A binder at this site on a beta/gamma crystallin from Alphaproteobacteria has to cover nonpolar side chains from helices, strands and loops while accommodating the charged and amide groups among them. Shielding the former from water is favorable, but burying the latter without a partner is costly.

Target: MRRLVTFGVALAALASGAAAQRPQANPFSAQLAKLSDLQRRAAMRRAVLDSRQYCRKVELVTHRGPYRNLDMWSVRCDRGADYGAFLGLDGSVQVRPCRDLAQLKLPPCNLPPRRR

Starting nanobody (VHH): QVQLVESGGGVVQPGRSLRLSCAASGFTVRSYLMGWYRQAPGKQRELVAYILTGSDDTRYADSVKGRFTISRDNSKNTMYLQMNSLKPEDTAVYYCARNSYGFLFKVYWGQGTQVTVSS

Predicted starting complex, target first:
Amino acid sequence: MRRLVTFGVALAALASGAAAQRPQANPFSAQLAKLSDLQRRAAMRRAVLDSRQYCRKVELVTHRGPYRNLDMWSVRCDRGADYGAFLGLDGSVQVRPCRDLAQLKLPPCNLPPRRR
Amino acid sequence: QVQLVESGGGVVQPGRSLRLSCAASGFTVRSYLMGWYRQAPGKQRELVAYILTGSDDTRYADSVKGRFTISRDNSKNTMYLQMNSLKPEDTAVYYCARNSYGFLFKVYWGQGTQVTVSS
Repeated sequence: MRRLVTFGVALAALASGAAAQRPQANPFSAQLAKLSDLQRRAAMRRAVLDSRQYCRKVELVTHRGPYRNLDMWSVRCDRGADYGAFLGLDGSVQVRPCRDLAQLKLPPCNLPPRRR
Repeated sequence: QVQLVESGGGVVQPGRSLRLSCAASGFTVRSYLMGWYRQAPGKQRELVAYILTGSDDTRYADSVKGRFTISRDNSKNTMYLQMNSLKPEDTAVYYCARNSYGFLFKVYWGQGTQVTVSS
């Protein structure tokens, strides 16, 4: 007695969710995401100032997502001062002007074009 | 002054449980991002778990998911780490940590409590 074995094709479904991935391991990004917009802008302004860079007023803060062991945010300040903020798990923040990111092979800020 | 005092560490056999406590003074634990970190000998300090401000939202390192539970008791101004099904690889000094509101990258550390899991 031999049973015929039906071959089921196991299709490994590739991850189909476009932007469903949330940052999971970075507590500082998780906290930023739960703050009000005003609180997020205040926290990011402090991060820019502590890096000795210009930011009188934060106009926009946007989460970008993970990069290696860091988590990236984009920060728009006044007078064309736009930054990428890279948050470490240890509470460190690296702040770099958006215009420098491509030369450094870092993810882009992807901020909307300024209007005027 | 901000102070964080860990307690509840010890030597236990694999498969046993421990509960760590972090008693806070000088601030309200509910108002801050709180977390547990650990450092094994010769290794970098790593995040174990955190609990967000103003909510019960919790997050865990993959190595401890399903075994460890972070919580806080606001009436006692204390954060806890319940550690179940302990493994030898959980052996480390455990630190509680607080960040400052508005200065997310400043972290206050406790002195640490030793957890040793061995037969």

All structures and outcomes here are computed predictions, and no binding has been measured. Numbering is sequential along each chain and follows no antibody scheme. Every edit is in the binder, and the starting nanobody is the first running best.

## Variant 1

Glutamine goes in place of Leu52 in CDR2, which rests against target Ala30, Gln31 and Lys34. Glutamate goes in place of Gly102 in CDR3, which grazes target Ala43 and Arg46. Predicted binding drops sharply. No reliable pose emerges, and either lost nonpolar contact or the added charge could be responsible.

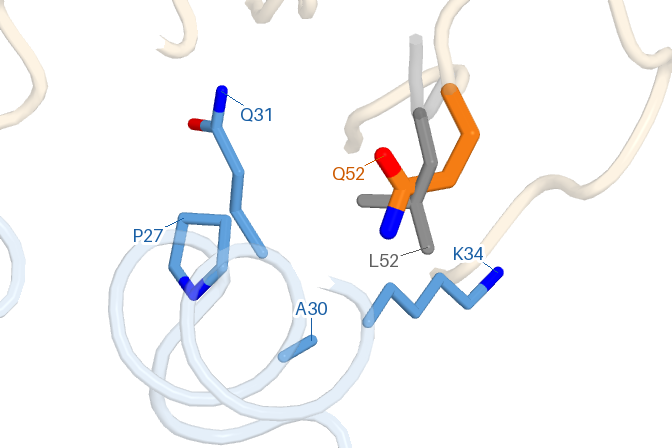
Glutamine in place of Leu52, with the old side chain gray, the new one orange and target Ala30, Gln31 and Lys34 blue. Each close-up shows one of several predicted models, with close polar atoms joined by dashes; the text goes by what most predictions agree on, which may be fewer bonds.

## Variant 2

Alanine in place of Leu52 comes with aspartate in place of Phe103, a CDR3 ring lying against target Arg46. The pair greatly weakens predicted binding. The binder's placement is uncertain, perhaps because alanine is too short to reach the helix that leucine covers.

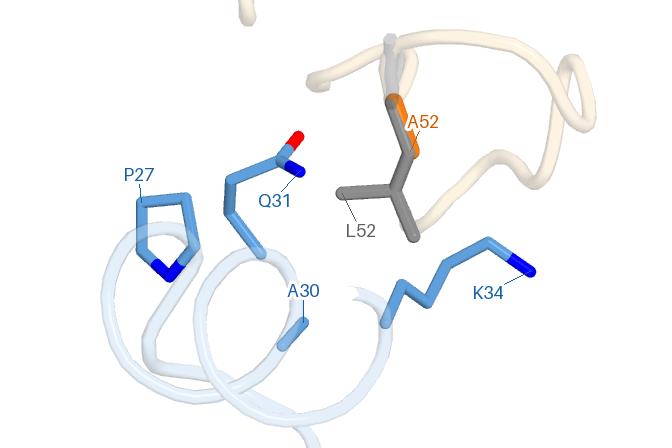
Alanine in place of Leu52, laid onto the earlier pose by target Ala30, Gln31 and Lys34.

## Variant 3

The binder takes alanine in place of Leu52 and isoleucine in place of Tyr101, which meets target Leu35 and Gln39 from CDR3. Its modeled grip is much loosened. No dependable pose remains, possibly because two contacting side chains shrink at once.

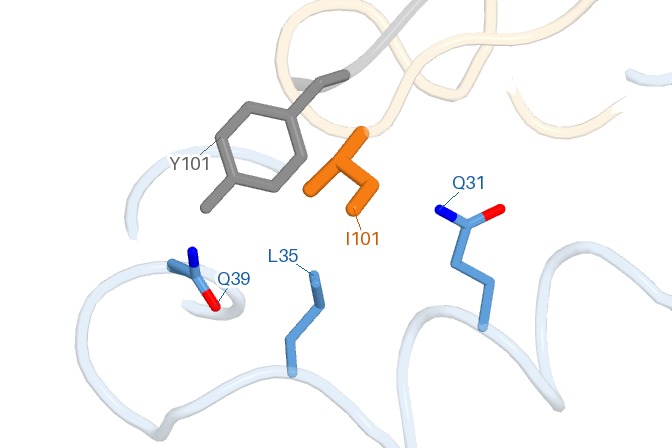
Isoleucine in place of Tyr101, with target Gln31, Leu35 and Gln39.

## Variant 4

Asparagine in place of Leu52 accompanies phenylalanine in place of Asp57, the CDR2 salt-bridge partner of target Lys34. When these are modeled, the complex is strongly destabilized. Its geometry is unresolved, but disturbing two partners of that lysine together is a plausible cause.

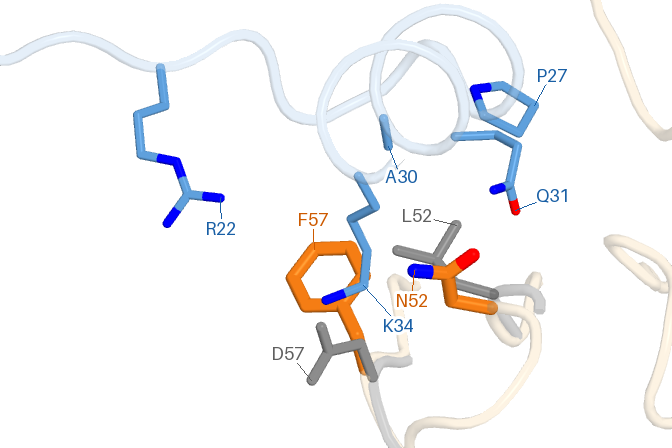
Asparagine in place of Leu52 and phenylalanine in place of Asp57, overlaid on the earlier pose by target Ala30, Gln31 and Lys34.

## Variant 5

Isoleucine goes in place of Leu33, a CDR1 contact for target Pro27 and Phe28, and aspartate in place of Phe103, beside target Arg46. Expected binding falls steeply. No clear pose forms, so offering the arginine an opposite charge appears insufficient in this pairing.

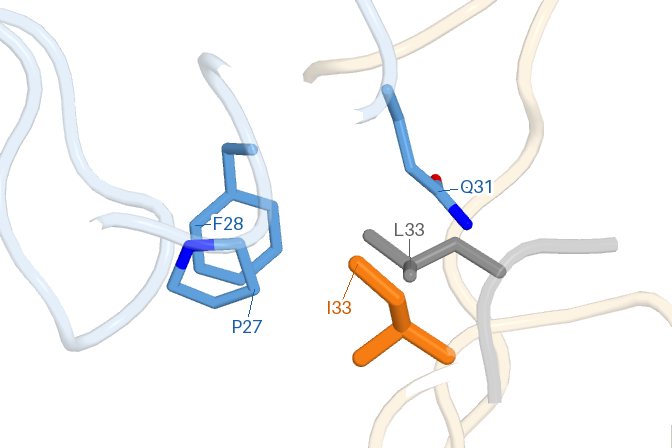
Isoleucine in place of Leu33, with target Pro27, Phe28 and Gln31.

## Variant 6

Phenylalanine in place of Leu52 and isoleucine in place of Tyr101 alter contacts between target Ala30 and Gln39. They weaken computed binding severely. With no trustworthy pose, crowding by the new ring cannot be separated from loss of the tyrosine.

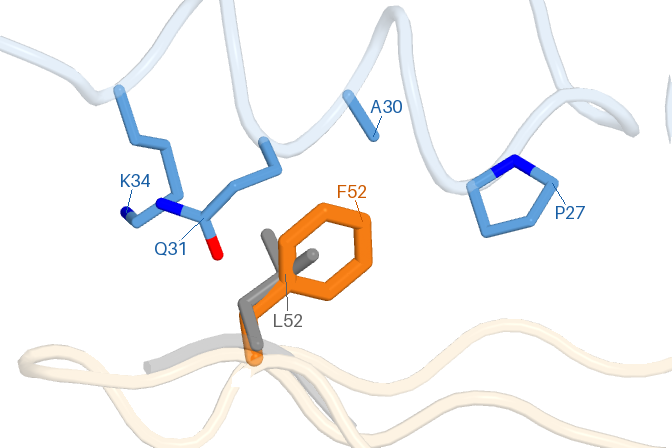
Phenylalanine in place of Leu52, laid onto the earlier pose by target Ala30, Gln31 and Lys34.

## Variant 7

The binder receives methionine in place of Leu33, next to target Pro27 and Phe28, and asparagine in place of Leu104, a CDR3 contact for target Leu32. Its predicted grip stays about as it was, and neither edit is kept.

The pose shifts. Met33 retains leucine's partners and adds target Gln31, while Asn104 only brushes target Arg46 and binder Phe103 leaves that arginine. The gains and losses may cancel.

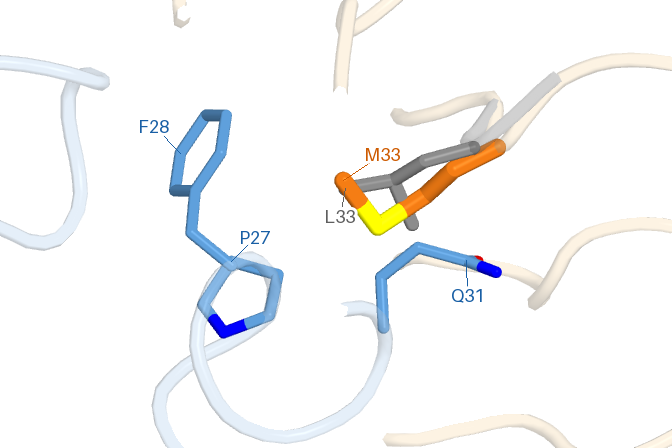
Methionine in place of Leu33, with target Pro27, Phe28 and Gln31.

## Variant 8

In CDR2, arginine goes in place of Tyr50, which covers target Asn26, Pro27 and Ala30, and isoleucine in place of Arg59, which has no lasting contact. The modeled complex is heavily destabilized. No pose is convincing, and a flexible cation may substitute poorly for a ring against proline.

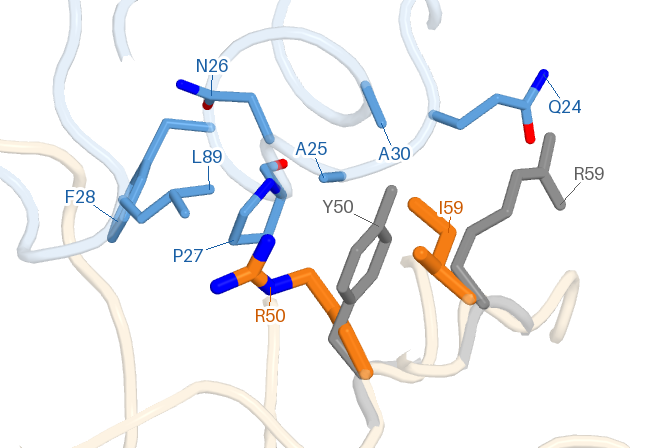
Arginine in place of Tyr50 and isoleucine in place of Arg59, overlaid on the earlier pose by target Asn26, Pro27 and Ala30.

## Variant 9

Glutamine goes in place of both Leu52 and Asp57, which each touch target Lys34. Predicted binding drops a long way. The binder finds no settled position, perhaps because neutral amides reproduce neither the nonpolar contact nor the salt bridge.

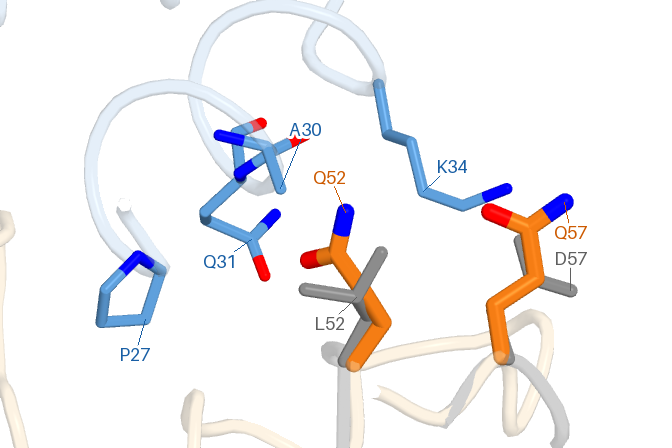
Glutamine in place of Leu52 and Asp57, laid onto the earlier pose by target Ala30, Gln31 and Lys34.

## Variant 10

Tyrosine in place of Leu52, over target Gln31, joins valine in place of Phe103, against target Arg46. Together they greatly weaken expected binding, leaving the starting nanobody as the running best. The pose is too uncertain for contacts to explain why.

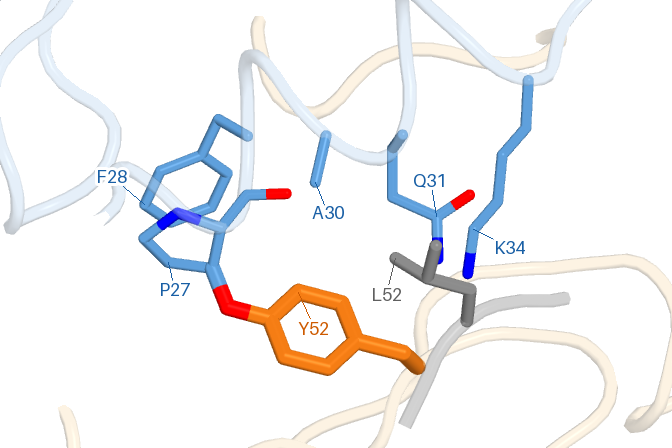
Tyrosine in place of Leu52, with target Ala30, Gln31 and Lys34.

## Variant 11

The binder takes alanine in place of Thr53 in CDR2 and asparagine in place of Phe103. The threonine touches target Gln31 and hydrogen-bonds to it through both side chain and backbone, while the phenylalanine leans on target Arg46. The predicted grip is greatly tightened, and both edits enter the running best.

Ala53 keeps only the backbone bond. Asn103 still lies against target Arg46 and adds a hydrogen bond to target Asp50, which a phenyl ring cannot donate. Binder Leu104 also gains target Gln31, and binder Phe105 gains target Phe28. A better polar match and a better seated CDR3 may both help, though neither edit is tested alone.

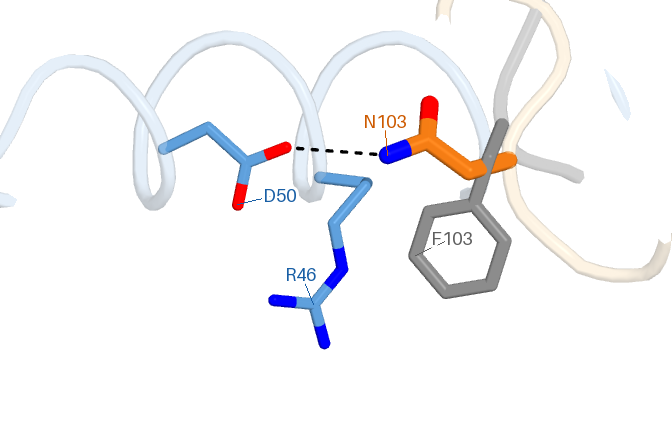
Asparagine in place of Phe103, with target Arg46 and Asp50.

## Variant 12

Proline goes in place of Ala53, whose backbone bonds to target Gln31, and aspartate in place of Gly102, now without a consistent contact. When these are modeled, the complex is stabilized, and both are carried forward.

Pro53 loses the bond and only skims target Gln31, and Asp102 has no steady partner. However, binder Asn99 now hydrogen-bonds to that glutamine, Phe105 reaches target Met44, and Leu104 trades target Phe28 and Leu32 for Ala43. Both edits restrict backbone freedom, so the benefit may come indirectly through loop shape.

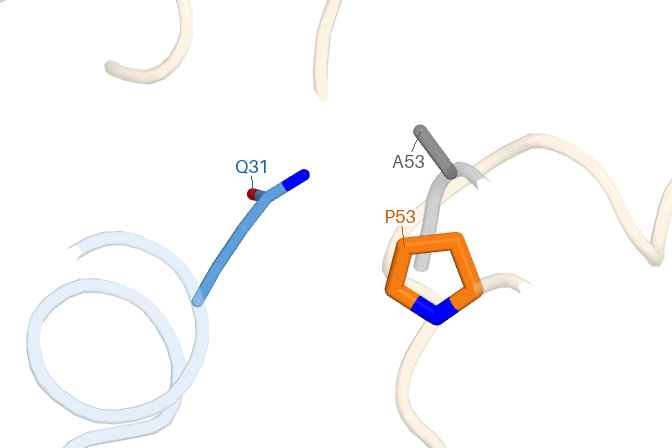
Proline in place of Ala53, with target Gln31.

## Variant 13

Phenylalanine goes in place of Leu33, by target Pro27 and Phe28, and leucine in place of Phe105, which nestles among target Phe28, Leu32, Ala43, Met44, Ala47, Leu87 and Val93. Computed binding plunges. No credible pose results; leucine may underfill the hydrophobic patch, or the new ring may crowd its neighbors.

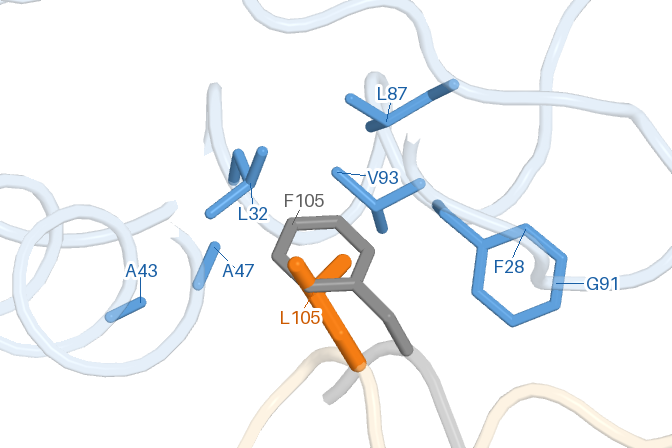
Leucine in place of Phe105, with target Phe28, Leu32, Ala47, Leu87 and Val93.

## Variant 14

Methionine in place of Leu52, on the target helix around Gln31, comes with serine in place of Leu104, which touches target Gln31 and Ala43. The edits sharply weaken predicted binding. The pose is undetermined, but greater flexibility at one position and less nonpolar surface at the other could both hurt.

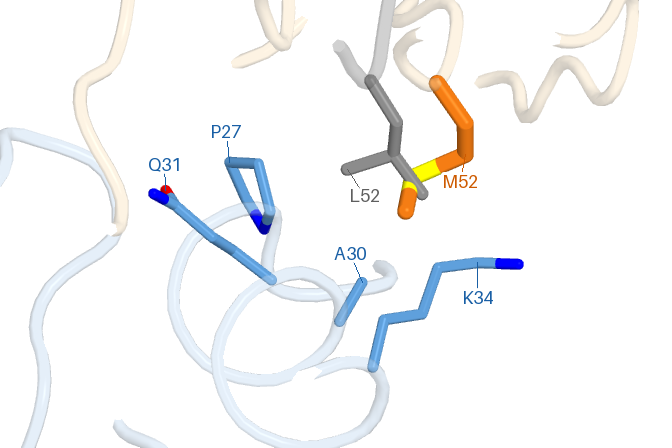
Methionine in place of Leu52, with target Ala30, Gln31 and Lys34.

## Variant 15

The binder gets histidine in place of Asn103, the partner of target Arg46 and Asp50, and tyrosine in place of Leu104, beside target Gln31 and Ala43. Its modeled grip is greatly loosened. It cannot be placed reliably, possibly because two adjacent rings are too bulky here.

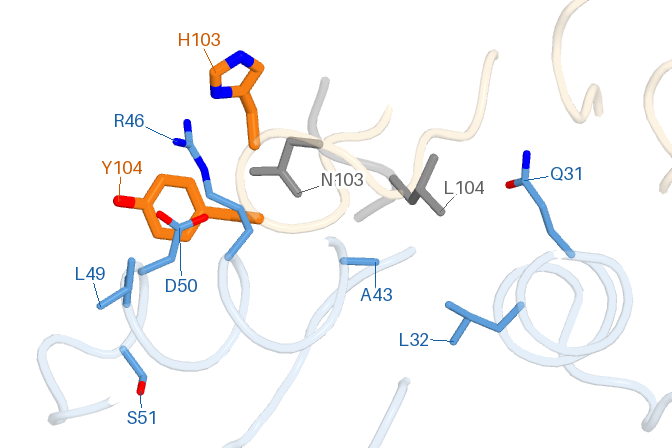
Histidine in place of Asn103 and tyrosine in place of Leu104, overlaid on the earlier pose by target Gln31, Ala43, Arg46 and Asp50.

## Variant 16

Phenylalanine goes in place of Leu52, which spans target Ala30, Gln31 and Lys34, and leucine in place of Val107, a CDR3 contact for target Phe28. The modeled complex is strongly destabilized.

Phe52 keeps target Ala30 and Lys34 but loses Gln31, which binder Leu33 picks up. Leu107 stays on target Phe28, and binder Trp109 loses target Asp90. The ring may fit the helix less well, though these modest changes hardly explain so large a fall.

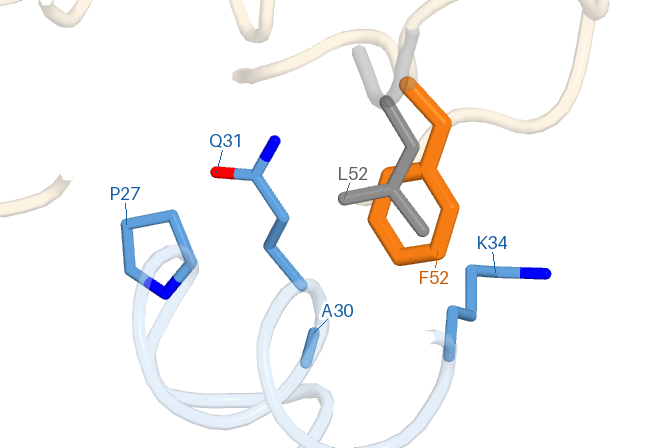
Phenylalanine in place of Leu52, with target Ala30, Gln31 and Lys34.

## Variant 17

Tyrosine goes in place of Asp57, the ionic partner of target Lys34, and leucine again in place of Val107, on target Phe28. Predicted binding rises, and both edits join the running best.

Tyr57 exchanges the salt bridge for contact with target Ala30 and Lys34. Leu107 keeps target Phe28, while binder Tyr37 and Trp109 lose target Asp90. A ring along lysine's carbon chain may be worth more than an exposed charge pair, but the two edits' shares are unknown. Since Leu107 is tolerated here, Phe52 is the likelier cause of the previous variant's fall.

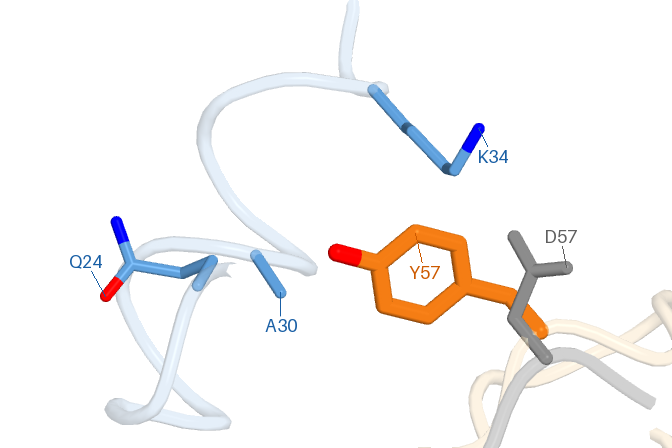
Tyrosine in place of Asp57, with target Gln24, Ala30 and Lys34.

## Variant 18

Proline goes in place of Asn103, which bonds to target Asp50, and leucine in place of Phe105, in the patch around target Phe28 and Val93. They greatly weaken expected binding and are not kept. No firm pose appears, plausibly because proline cannot donate the hydrogen bond and leucine covers less surface.

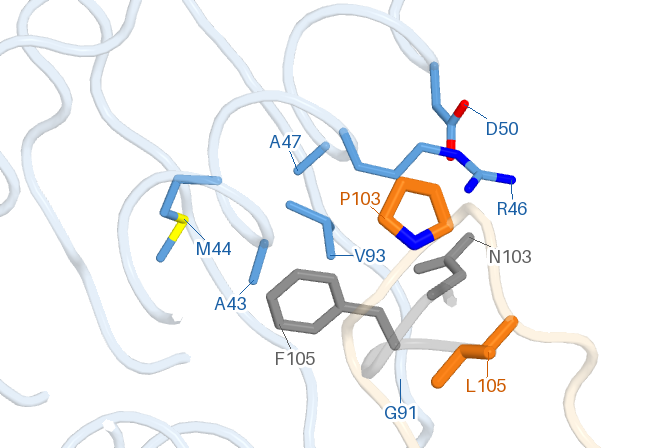
Proline in place of Asn103 and leucine in place of Phe105, laid onto the earlier pose by target Arg46, Ala47, Asp50 and Val93.

## What the predictions favor

Variant 17 is the overall best, with a confidently modeled interface and far better predicted binding than the start. It carries Pro53, Tyr57, Asp102, Asn103 and Leu107.

Final nanobody: QVQLVESGGGVVQPGRSLRLSCAASGFTVRSYLMGWYRQAPGKQRELVAYILPGSDYTRYADSVKGRFTISRDNSKNTMYLQMNSLKPEDTAVYYCARNSYDNLFKLYWGQGTQVTVSS

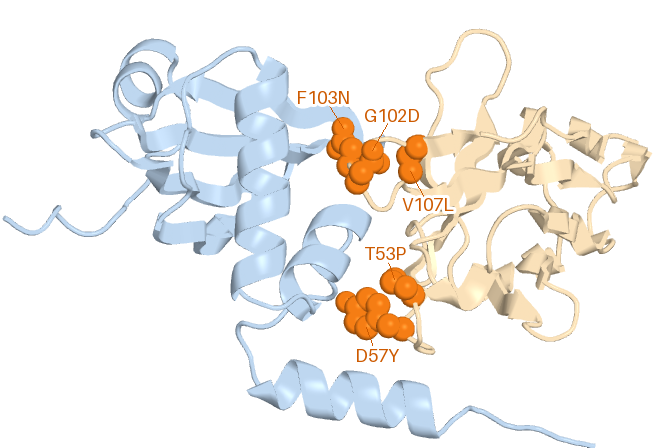
The final complex, with the target pale blue, the binder pale orange and side chains that differ from the start as orange spheres.

The predictions favor a nonpolar core. Binder Phe105 covers target Phe28, Leu32, Ala47, Leu87 and Val93, while binder Leu33, Leu47, Tyr50 and Leu107 gather around target Pro27 and Phe28. Along the target helix from Ala30 to Lys34, they favor leucine at binder position 52, flanked by a compact residue at 53 and tyrosine at 57.

Polar groups complete the modeled interface. Binder Asn103 offers a small hydrogen-bond donor to target Asp50, Asn99 bonds to target Gln31, and the backbone of Asp102 bonds to target Arg46. Binder Tyr37 and Tyr50 bond to the target backbone at Leu89 and Gln24, respectively.

The predictions disfavor every variant that replaces binder Leu52, whether with a smaller, polar, flexible or aromatic residue. They also disfavor those with leucine at 105, arginine at 50, aspartate, valine or proline at 103, or rings at both 103 and 104. Because all edits come in pairs, these preferences are inferences, best supported at position 52.